The target was a tRNA-guanine(15) transglycosylase-like domain-containing protein from amniotes. Its site comprised strand and loop segments beside a helical surface rich in aromatic and aliphatic side chains.

Target sequence: MMIGVIEGGDVLEERLRSARETAKRPVAGFLLDAFQGNTMTKEIKLELLTSVIAELPEDKPRLIHGIGKPDEVLECIKRGIDIFDSCFPYQVTERCCALSFNYDYQLNTETADIKEDGKTEVRKDDEKTNDETCSEAQEMTSFEIHLKEIKYQDDFNPIVNGCSCYCCQNHSRAYIHHLVVTKELLAYVLLMMHNFQHYFSFFSSVRNALKEDKLDQLSKIISRQAL

The starting binder was an 86-residue minibinder: SRRRDIVFIIFFEDFRAFMRILRKYKDDDPEAREVLSQFARYMVKDIVPDIAEMSPDDPDGDDPGWRKFWEVFDMFADEFERDERS

Predicted complex (target, then binder):
């Protein structure tokens, strides 16, 4: 069983050539990478990806590496990506953050334009770290909260209201804040469990939305949170 | 032409990183051990069934696309595990 790896880096014409040649071979599916160019906007990267995908047969699965942000995942799904492999929930955990975004497209959308617990630390272009200890977050997204911030020290709500994970069922944001500030290893374990469960639940919501033909509703909710 | 609309999730790199961290902490903290136990139950109860739903329900293979997908999935997993987190 062969997997067709689409090569060419950030050079569109090389990716198109690779896609056309690989599509002729008896492969079972296709492995793609996101475009990495620093001068490309997200919109340009998605347009280029769409062009590459257009060269592939529709009846075989397409996997992409390195796309994990919820809004980017949905844009790739719309363009024909089937399978995602990324380190996103692990990276959120490494920066001592908790996923907090809403993925429930079945809620009352007439009153649900509110971002959860809005807060913002300005992100700068930055190198990530892969060590096990919590570090100051410098690549935060709008899909997460940084529980080390002082405003959480007396916030007795769970990380996400209604979340069924062990952390949300047993502990408050204030408790996790305390664990993070005192550098307790338990903070990392609790955050990791919450983030993995929240991220898996997001993908379950995506699959349900696809089955019900409601992907646009889910996409609208996620896109509002990406701003 | 028929488009597959089902999105499948592969978290092999995240899962391996998670297991490495869990093994490091399981002996150091009794609450961490309890959290690990509840997460394992979550994986068995909620995540494994979602993955099983992606495979054909019918063992007679009336949907050869699903059978082929699982073969491809295994190959992606094998290739990705050989590549050290590229």
């Amino acid at each position: 069983m062969m997997i067709g790896v689409i090569e060419g880096g950030d050079v569109l014409e090389e990716r198109l050539r690779s896609a056309r040649e690989t599509a002729k071979r008896p492969v079972a599916g296709f492995l793609l990478d996101a475009f990495q160019g620093n001068t490309m906007t997200k919109e340009i990267k998605l347009e280029l990806l769409t062009s590459v995908i257009a060269e592939l047969p529709e009846d075989k699965p397409r996997l992409i590496h390195g796309i994990g942000k919820p809004d980017e995942v949905l844009e790739c799904i719309k363009r024909g990506i089937d399978i995602f492999d990324s380190c996103f929930p692990y990276q959120v955990t490494e920066r001592c953050c908790a996923l907090s975004f809403n993925y429930d497209y079945q809620l009352n959308t007439e009153t649900a334009d509110i971002k959860e617990d809005g807060k913002t630390e300005v992100r700068k272009d930055d190198e990530k770290t892969n060590d096990e200890t919590c570090s100051e977050a410098q690549e935060m997204t709008s899909f997460e909260i940084h529980l080390k911030e002082i405003k959480y020290q007396d916030d007795f709500n769970p990380i996400v209201n209604g979340c069924s994970c062990y952390c949300c069922q047993n502990h408050s944001r204030a408790y996790i804040h305390h664990l993070v500030v005192t550098k307790e290893l338990l903070a990392y374990v609790l955050l990791m469990m919450h983030n993995f469960q929240h991220y898996f639940s997001f993908f379950s919501s995506v699959r349900n939305a696809l089955k019900e033909d409601k992907l646009d509703q889910l996409s609208k909710i996620i896109s509002r949170q990406a701003l | 032409s028929r488009r597959r609309d089902i999105v499948f999730i592969i978290f092999f790199e995240d899962f391996r990183a998670f297991m490495r961290i869990l093994r490091k902490y399981k002996d150091d903290d009794p609450e961490a051990r309890e959290v690990l136990s509840q997460f394992a139950r979550y994986m068995v109860k909620d995540i494994v069934p979602d993955i099983a739903e992606m495979s054909p329900d019918d063992p007679d293979g009336d949907d050869p696309g699903w059978r082929k997908f699982w073969e491809v999935f295994d190959m992606f997993a094998d290739e990705f595990e050989r590549d050290e987190r590229s």

All structures and binding changes described here were computed, not measured. Each mutant was built on and compared with the incumbent, the best design up to that point. Replacements always refer to the binder.

For V7N+D29L, predicted binding was weakened relative to the starting design. One loop position became polar and another traded its charge for a hydrophobic side chain. Neither design could be placed reliably on the target, so no contacts explained the loss.

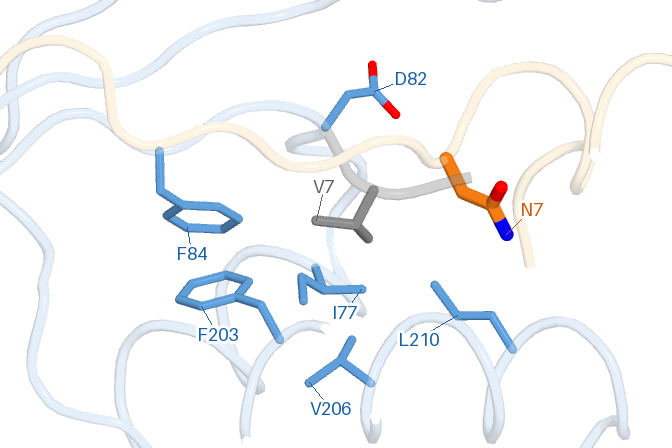
V7N, with the old side chain in gray, the new one in orange and target residues, including I77, F203 and L210, in blue. Only one of the repeated predictions is pictured each time, with dashes for its possible hydrogen bonds; only those that persist from model to model count as bonds in the text.

F11Y+A32G was evaluated, and the computed verdict was roughly neutral. The replacements added a hydroxyl to a loop aromatic and removed a methyl group from helix 2. The binding mode remained undefined, and the starting design stayed the incumbent.

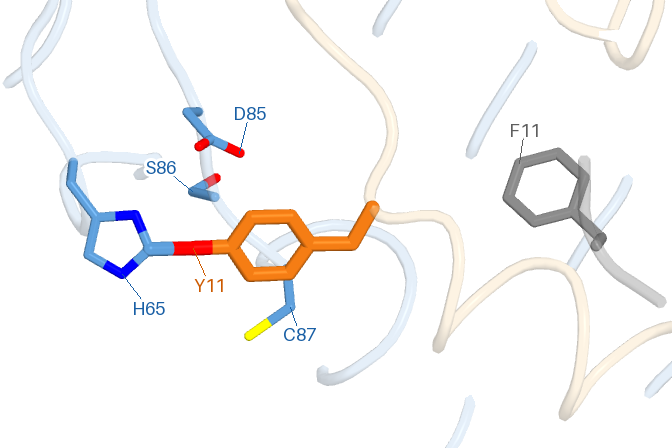
F11Y near target H65, D85, S86 and C87, with the old binder overlaid on the new pose.

The I9V+V72E mutant was predicted to gain affinity. A credible complex emerged, in which V9, on the binder's strand, sat against target F84, Y199 and F203, an aromatic cluster suited to a compact hydrophobic residue. E72, in helix 3, made no consistent target contact. Neither replacement was tested alone, and both were carried forward.

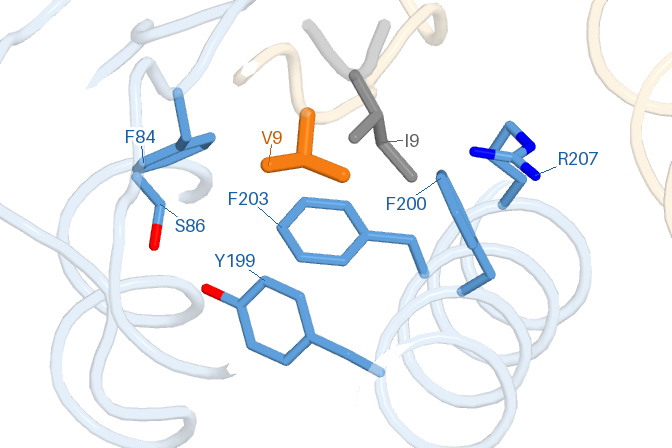
I9V among target F84, Y199, F200 and F203.

Following I10L+Y42W, the binder was expected to bind about as tightly as the incumbent. On the strand, L10 preserved isoleucine's packing against target I83 and D85 and its backbone hydrogen bond with F84. In helix 2, W42 kept tyrosine's contact with target Q197 and also reached F200, while binder V7 met target F84. The added packing brought no clear benefit, and the pair was not kept.

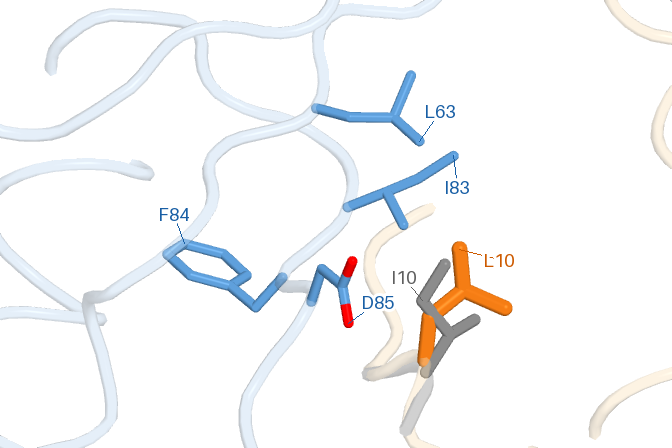
I10L beside target L63, I83, F84 and D85.

E31K+Y42F was predicted to render the binder far less potent at binding the target. In helix 2, E31 had hydrogen-bonded to target Y166 and H171, and Y42 had rested against Q197; the mutant no longer docked convincingly. Lysine cannot accept hydrogen bonds as glutamate does, a plausible cause, although removal of the tyrosine hydroxyl may also have mattered.

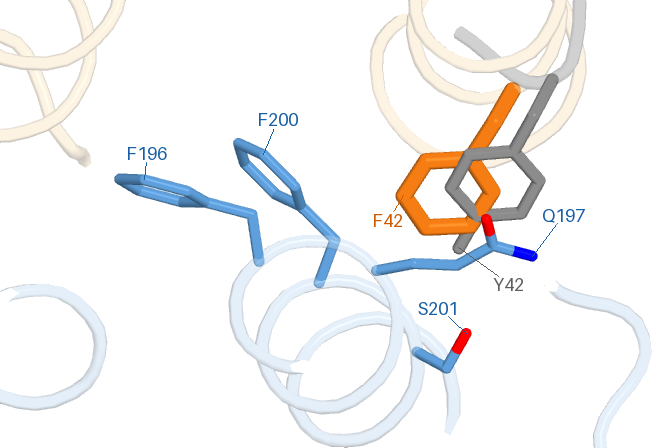
Y42F overlaid on the earlier pose, near target F196, Q197, F200 and S201.

For D5F+D29R, modelled binding was greatly weakened, and the binder's placement became uncertain. Both loop aspartates had been peripheral: D5 had no persistent partner, and D29 only grazed target L186. These contacts did not account for so large a loss.

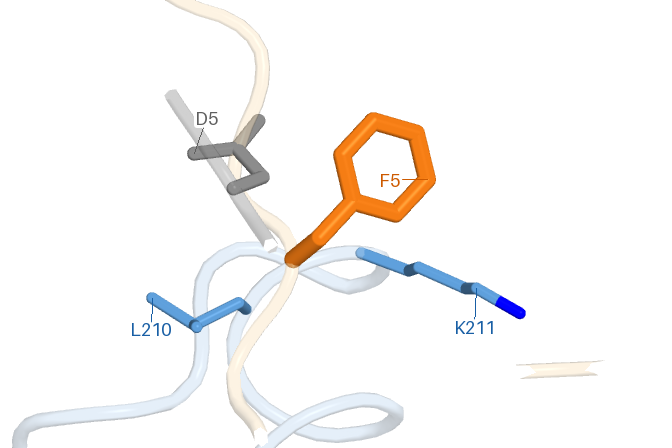
D5F overlaid on the earlier pose, near target L210 and K211.

The computed verdict on E31T+K68R was a large loss. No dependable complex formed. K68, in helix 3, had merely brushed target M1, whereas threonine at position 31 was probably too short to reproduce glutamate's bonds to target Y166 and H171. Both mutants lacking E31 had thus lost their binding mode, which suggested an anchoring role, though neither isolated it.

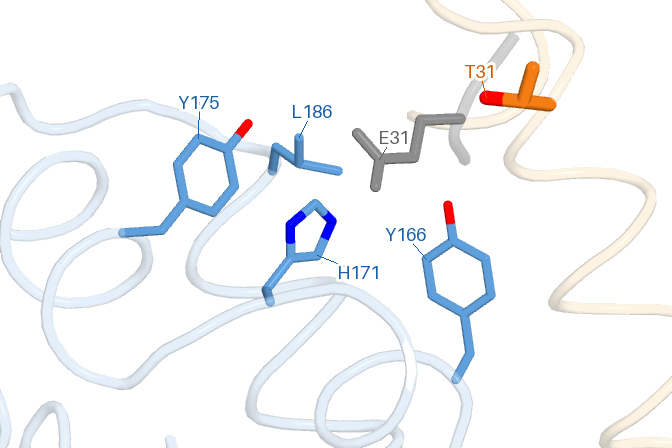
E31T overlaid on the earlier pose, near target Y166, H171, Y175 and L186.

The D5R+I6R mutant was predicted to gain substantial affinity. Unlike the aspartate, R5 hydrogen-bonded to the backbone of target I77 and lay against L210, as arginine's polar tip and long aliphatic stem allow. R6, like the isoleucine before it, only skimmed target D82. Elsewhere, binder D63 met target D59 despite their like charges, and binder W66 settled against target K60. The contacts pointed to R5 without proving it responsible, and both loop arginines entered the incumbent.

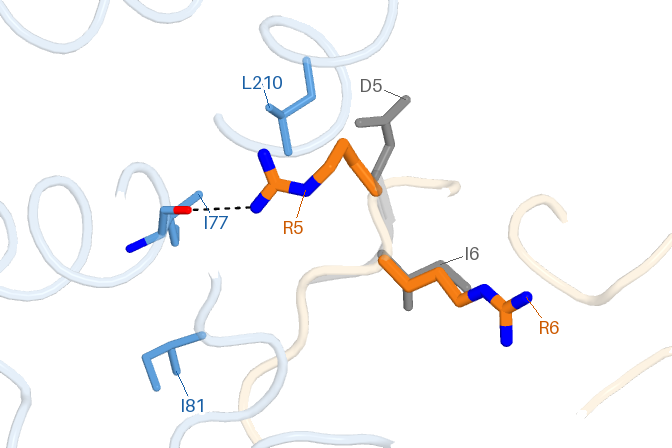
D5R+I6R with target I77, I81 and L210.

Following E34I, the binder was expected to bind much less tightly. This helix 2 position touched target Y166 with either side chain. Binder D14 gained contact with target C87, but binder F39, D63 and W66 lost their packing against target Q197, D59 and K60, respectively. A branched hydrophobic residue may have disturbed the seating of the helix.

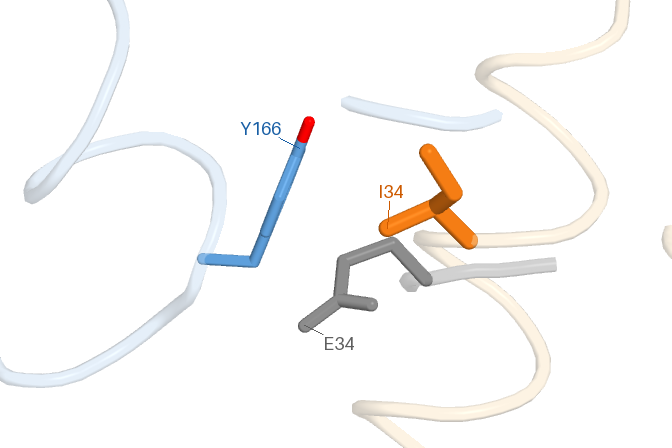
E34I next to target Y166.

D14P was predicted to render the binder more potent at binding the target. In helix 1, aspartate had packed against target Y90; proline engaged both Y90 and C87, and binder D63 ceased packing against target D59. A rigid, nonpolar ring plausibly suited this patch better than a carboxylate. The replacement was carried forward.

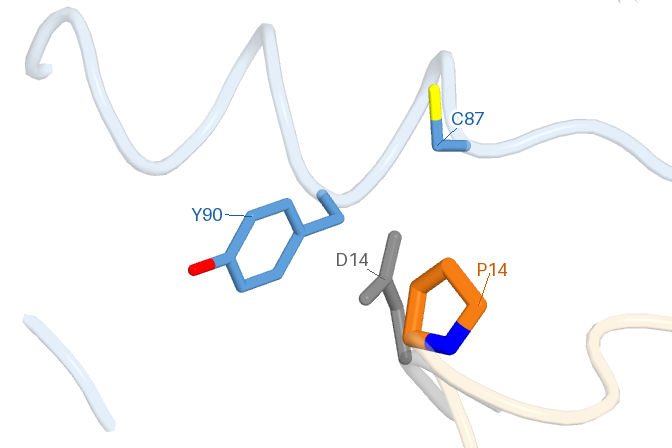
D14P next to target C87 and Y90.

For L22A+Y42W, predicted binding was sharply weakened relative to the new incumbent. Shortening L22 in helix 1 removed its contact with target V189. Y42 by now hydrogen-bonded to the backbone of target Q197 and S201 and to the S201 side chain, whereas tryptophan retained only the packing against Q197 and F200. Binder F18 and F39 also lost contacts, and a new salt bridge from binder R5 to target D82 did not compensate. Either replacement could have contributed.

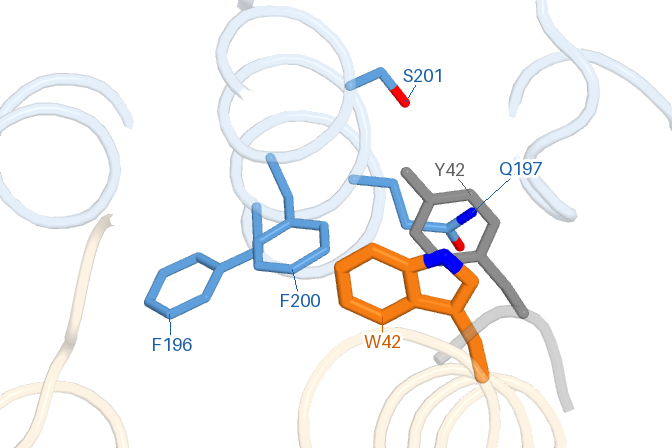
Y42W, from L22A+Y42W, with target F196, Q197, F200 and S201.

F39L+F76L was evaluated, and the computed verdict was a large loss. F39, in helix 2, had spanned target M193, F196, Q197 and F200, but leucine reached only M192 and M193. Binder F15, F18 and E34 lost packing too. The smaller side chain at position 39 was the likelier cause, although position 76 in helix 3, which engaged the target steadily in neither form, might have supported the fold.

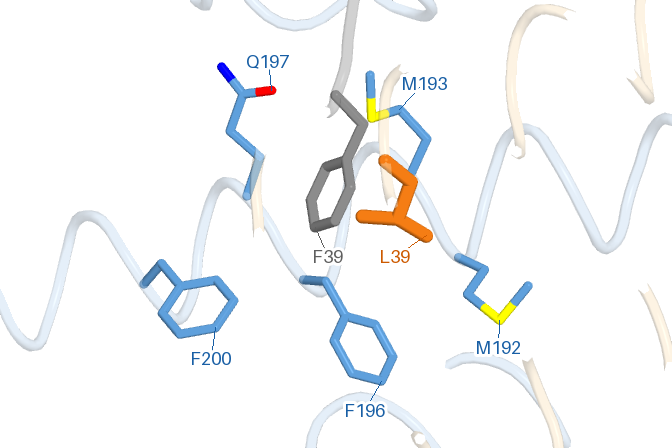
F39L among target M192, M193, F196, Q197 and F200.

The F18M+V35L mutant was predicted to lose considerable affinity. In helix 1, F18 had covered target Y188, M192 and M193, of which methionine kept only M192. In helix 2, L35 retained target Y166 and M193 but lost V189. The binder shifted, and its V9 and F11 parted from target F200. Together, these hydrophobic replacements apparently had the wrong shapes for the surface.

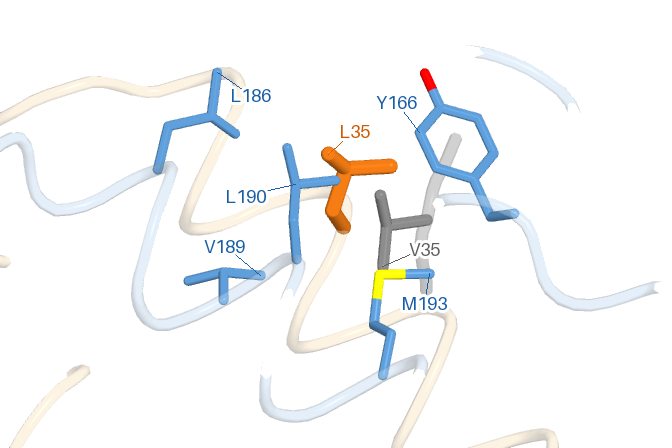
V35L among target Y166, L186, V189, L190 and M193.

Following Y42W alone, the binder was expected to bind far less tightly. Tryptophan again packed against target Q197 and F200 without tyrosine's hydrogen bonds, and binder F39 and M43 lost contact with F200. Its earlier tolerance alongside I10L came when Y42 was not yet making those bonds, so the cost probably depended on their presence.

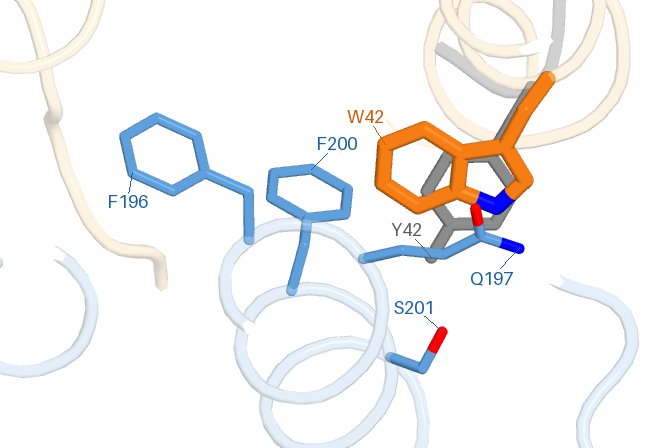
Y42W with target F196, Q197, F200 and S201.

I10L+V35L was predicted to leave the binder much less potent at binding the target. I10 now formed backbone hydrogen bonds with both target F84 and S86; leucine lost the S86 bond and the packing against D85. Neighboring binder F11 lost target P89 and Y199, while L35 kept all of valine's partners. This suggested disrupted strand pairing, with the S86 bond not yet at stake when I10L was first tried, but V35L could not be excluded.

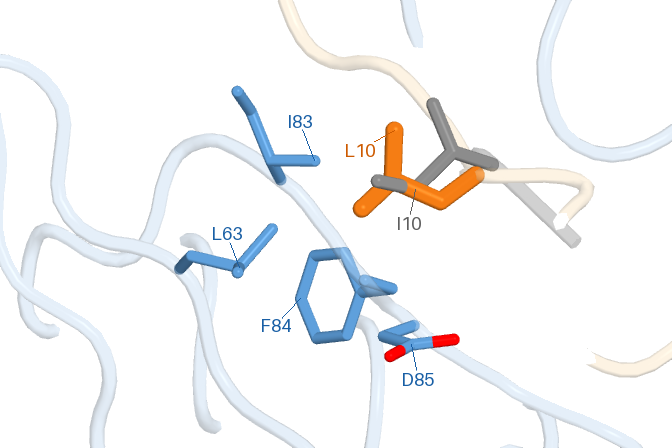
I10L, from I10L+V35L, beside target L63, I83, F84 and D85.

For D62S, modelled binding was greatly weakened. Neither loop residue contacted the target consistently, but binder D63 and W66 both lost their packing against target K60, even as the like-charge approach of D63 to target D59 was relieved. The effect was presumably indirect, perhaps through the loop's conformation.

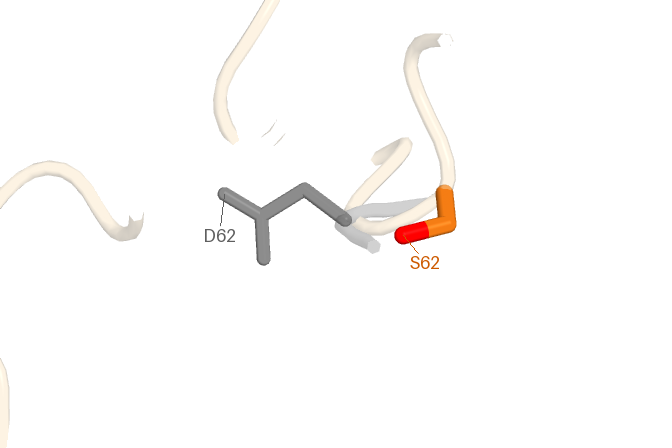
D62S, with the old binder overlaid on the new pose and no target residue near enough to draw.

The computed verdict on F8Y was a large loss. Tyrosine kept the strand's backbone hydrogen bonds with target D82 and F84 but lost phenylalanine's packing against I83. Binder F15, F18 and F39 also lost contacts on the target's helical surface. The added hydroxyl may have been hard to accommodate in nonpolar surroundings.

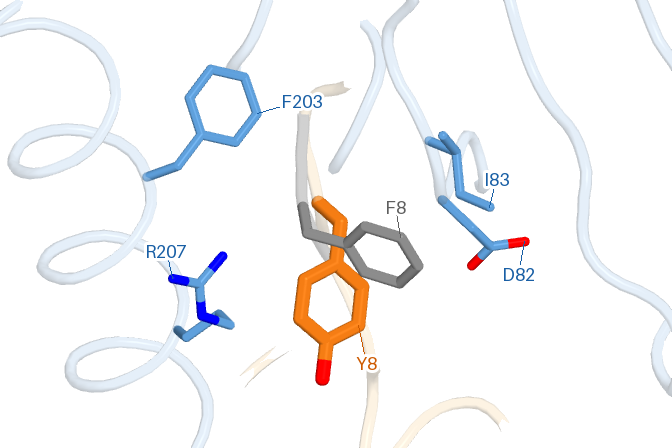
F8Y with target D82, I83, F203 and R207.

The best design overall was therefore D5R+I6R+I9V+D14P+V72E. It had a confidently modelled interface and was predicted to bind far better than the starting design.

Final sequence: SRRRRRVFVIFFEPFRAFMRILRKYKDDDPEAREVLSQFARYMVKDIVPDIAEMSPDDPDGDDPGWRKFWEEFDMFADEFERDERS

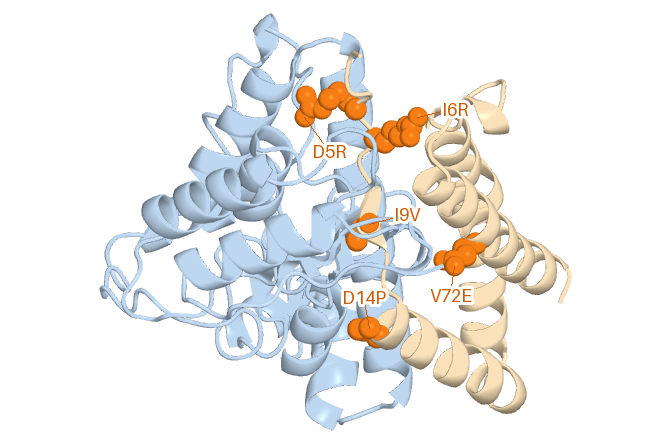
The final complex, with the target in pale blue, the binder in pale orange and side chains that differ from the start as orange spheres.

The predictions favored a binder whose strand paired with target D82, F84 and S86, using phenylalanine at position 8 and isoleucine at 10, with a compact valine at 9 facing the aromatic cluster. Beside it, they favored closely fitted hydrophobic side chains, binder F11, F18, L22, V35 and F39, over the target helix from Y188 to F200, and proline at 14 against target C87 and Y90. Polar anchors bordered this core: arginine at 5 for the backbone of target I77, glutamate at 31 for target Y166 and H171, and tyrosine at 42 for target Q197 and S201.

Single replacements argued against tryptophan at 42 once tyrosine's hydrogen bonds had formed, a hydroxyl at 8, isoleucine at 34 and serine at 62, even though that last position lacked a steady target partner. Paired replacements argued, less directly, against replacing E31 or shrinking or reshaping the hydrophobic residues of the established interface.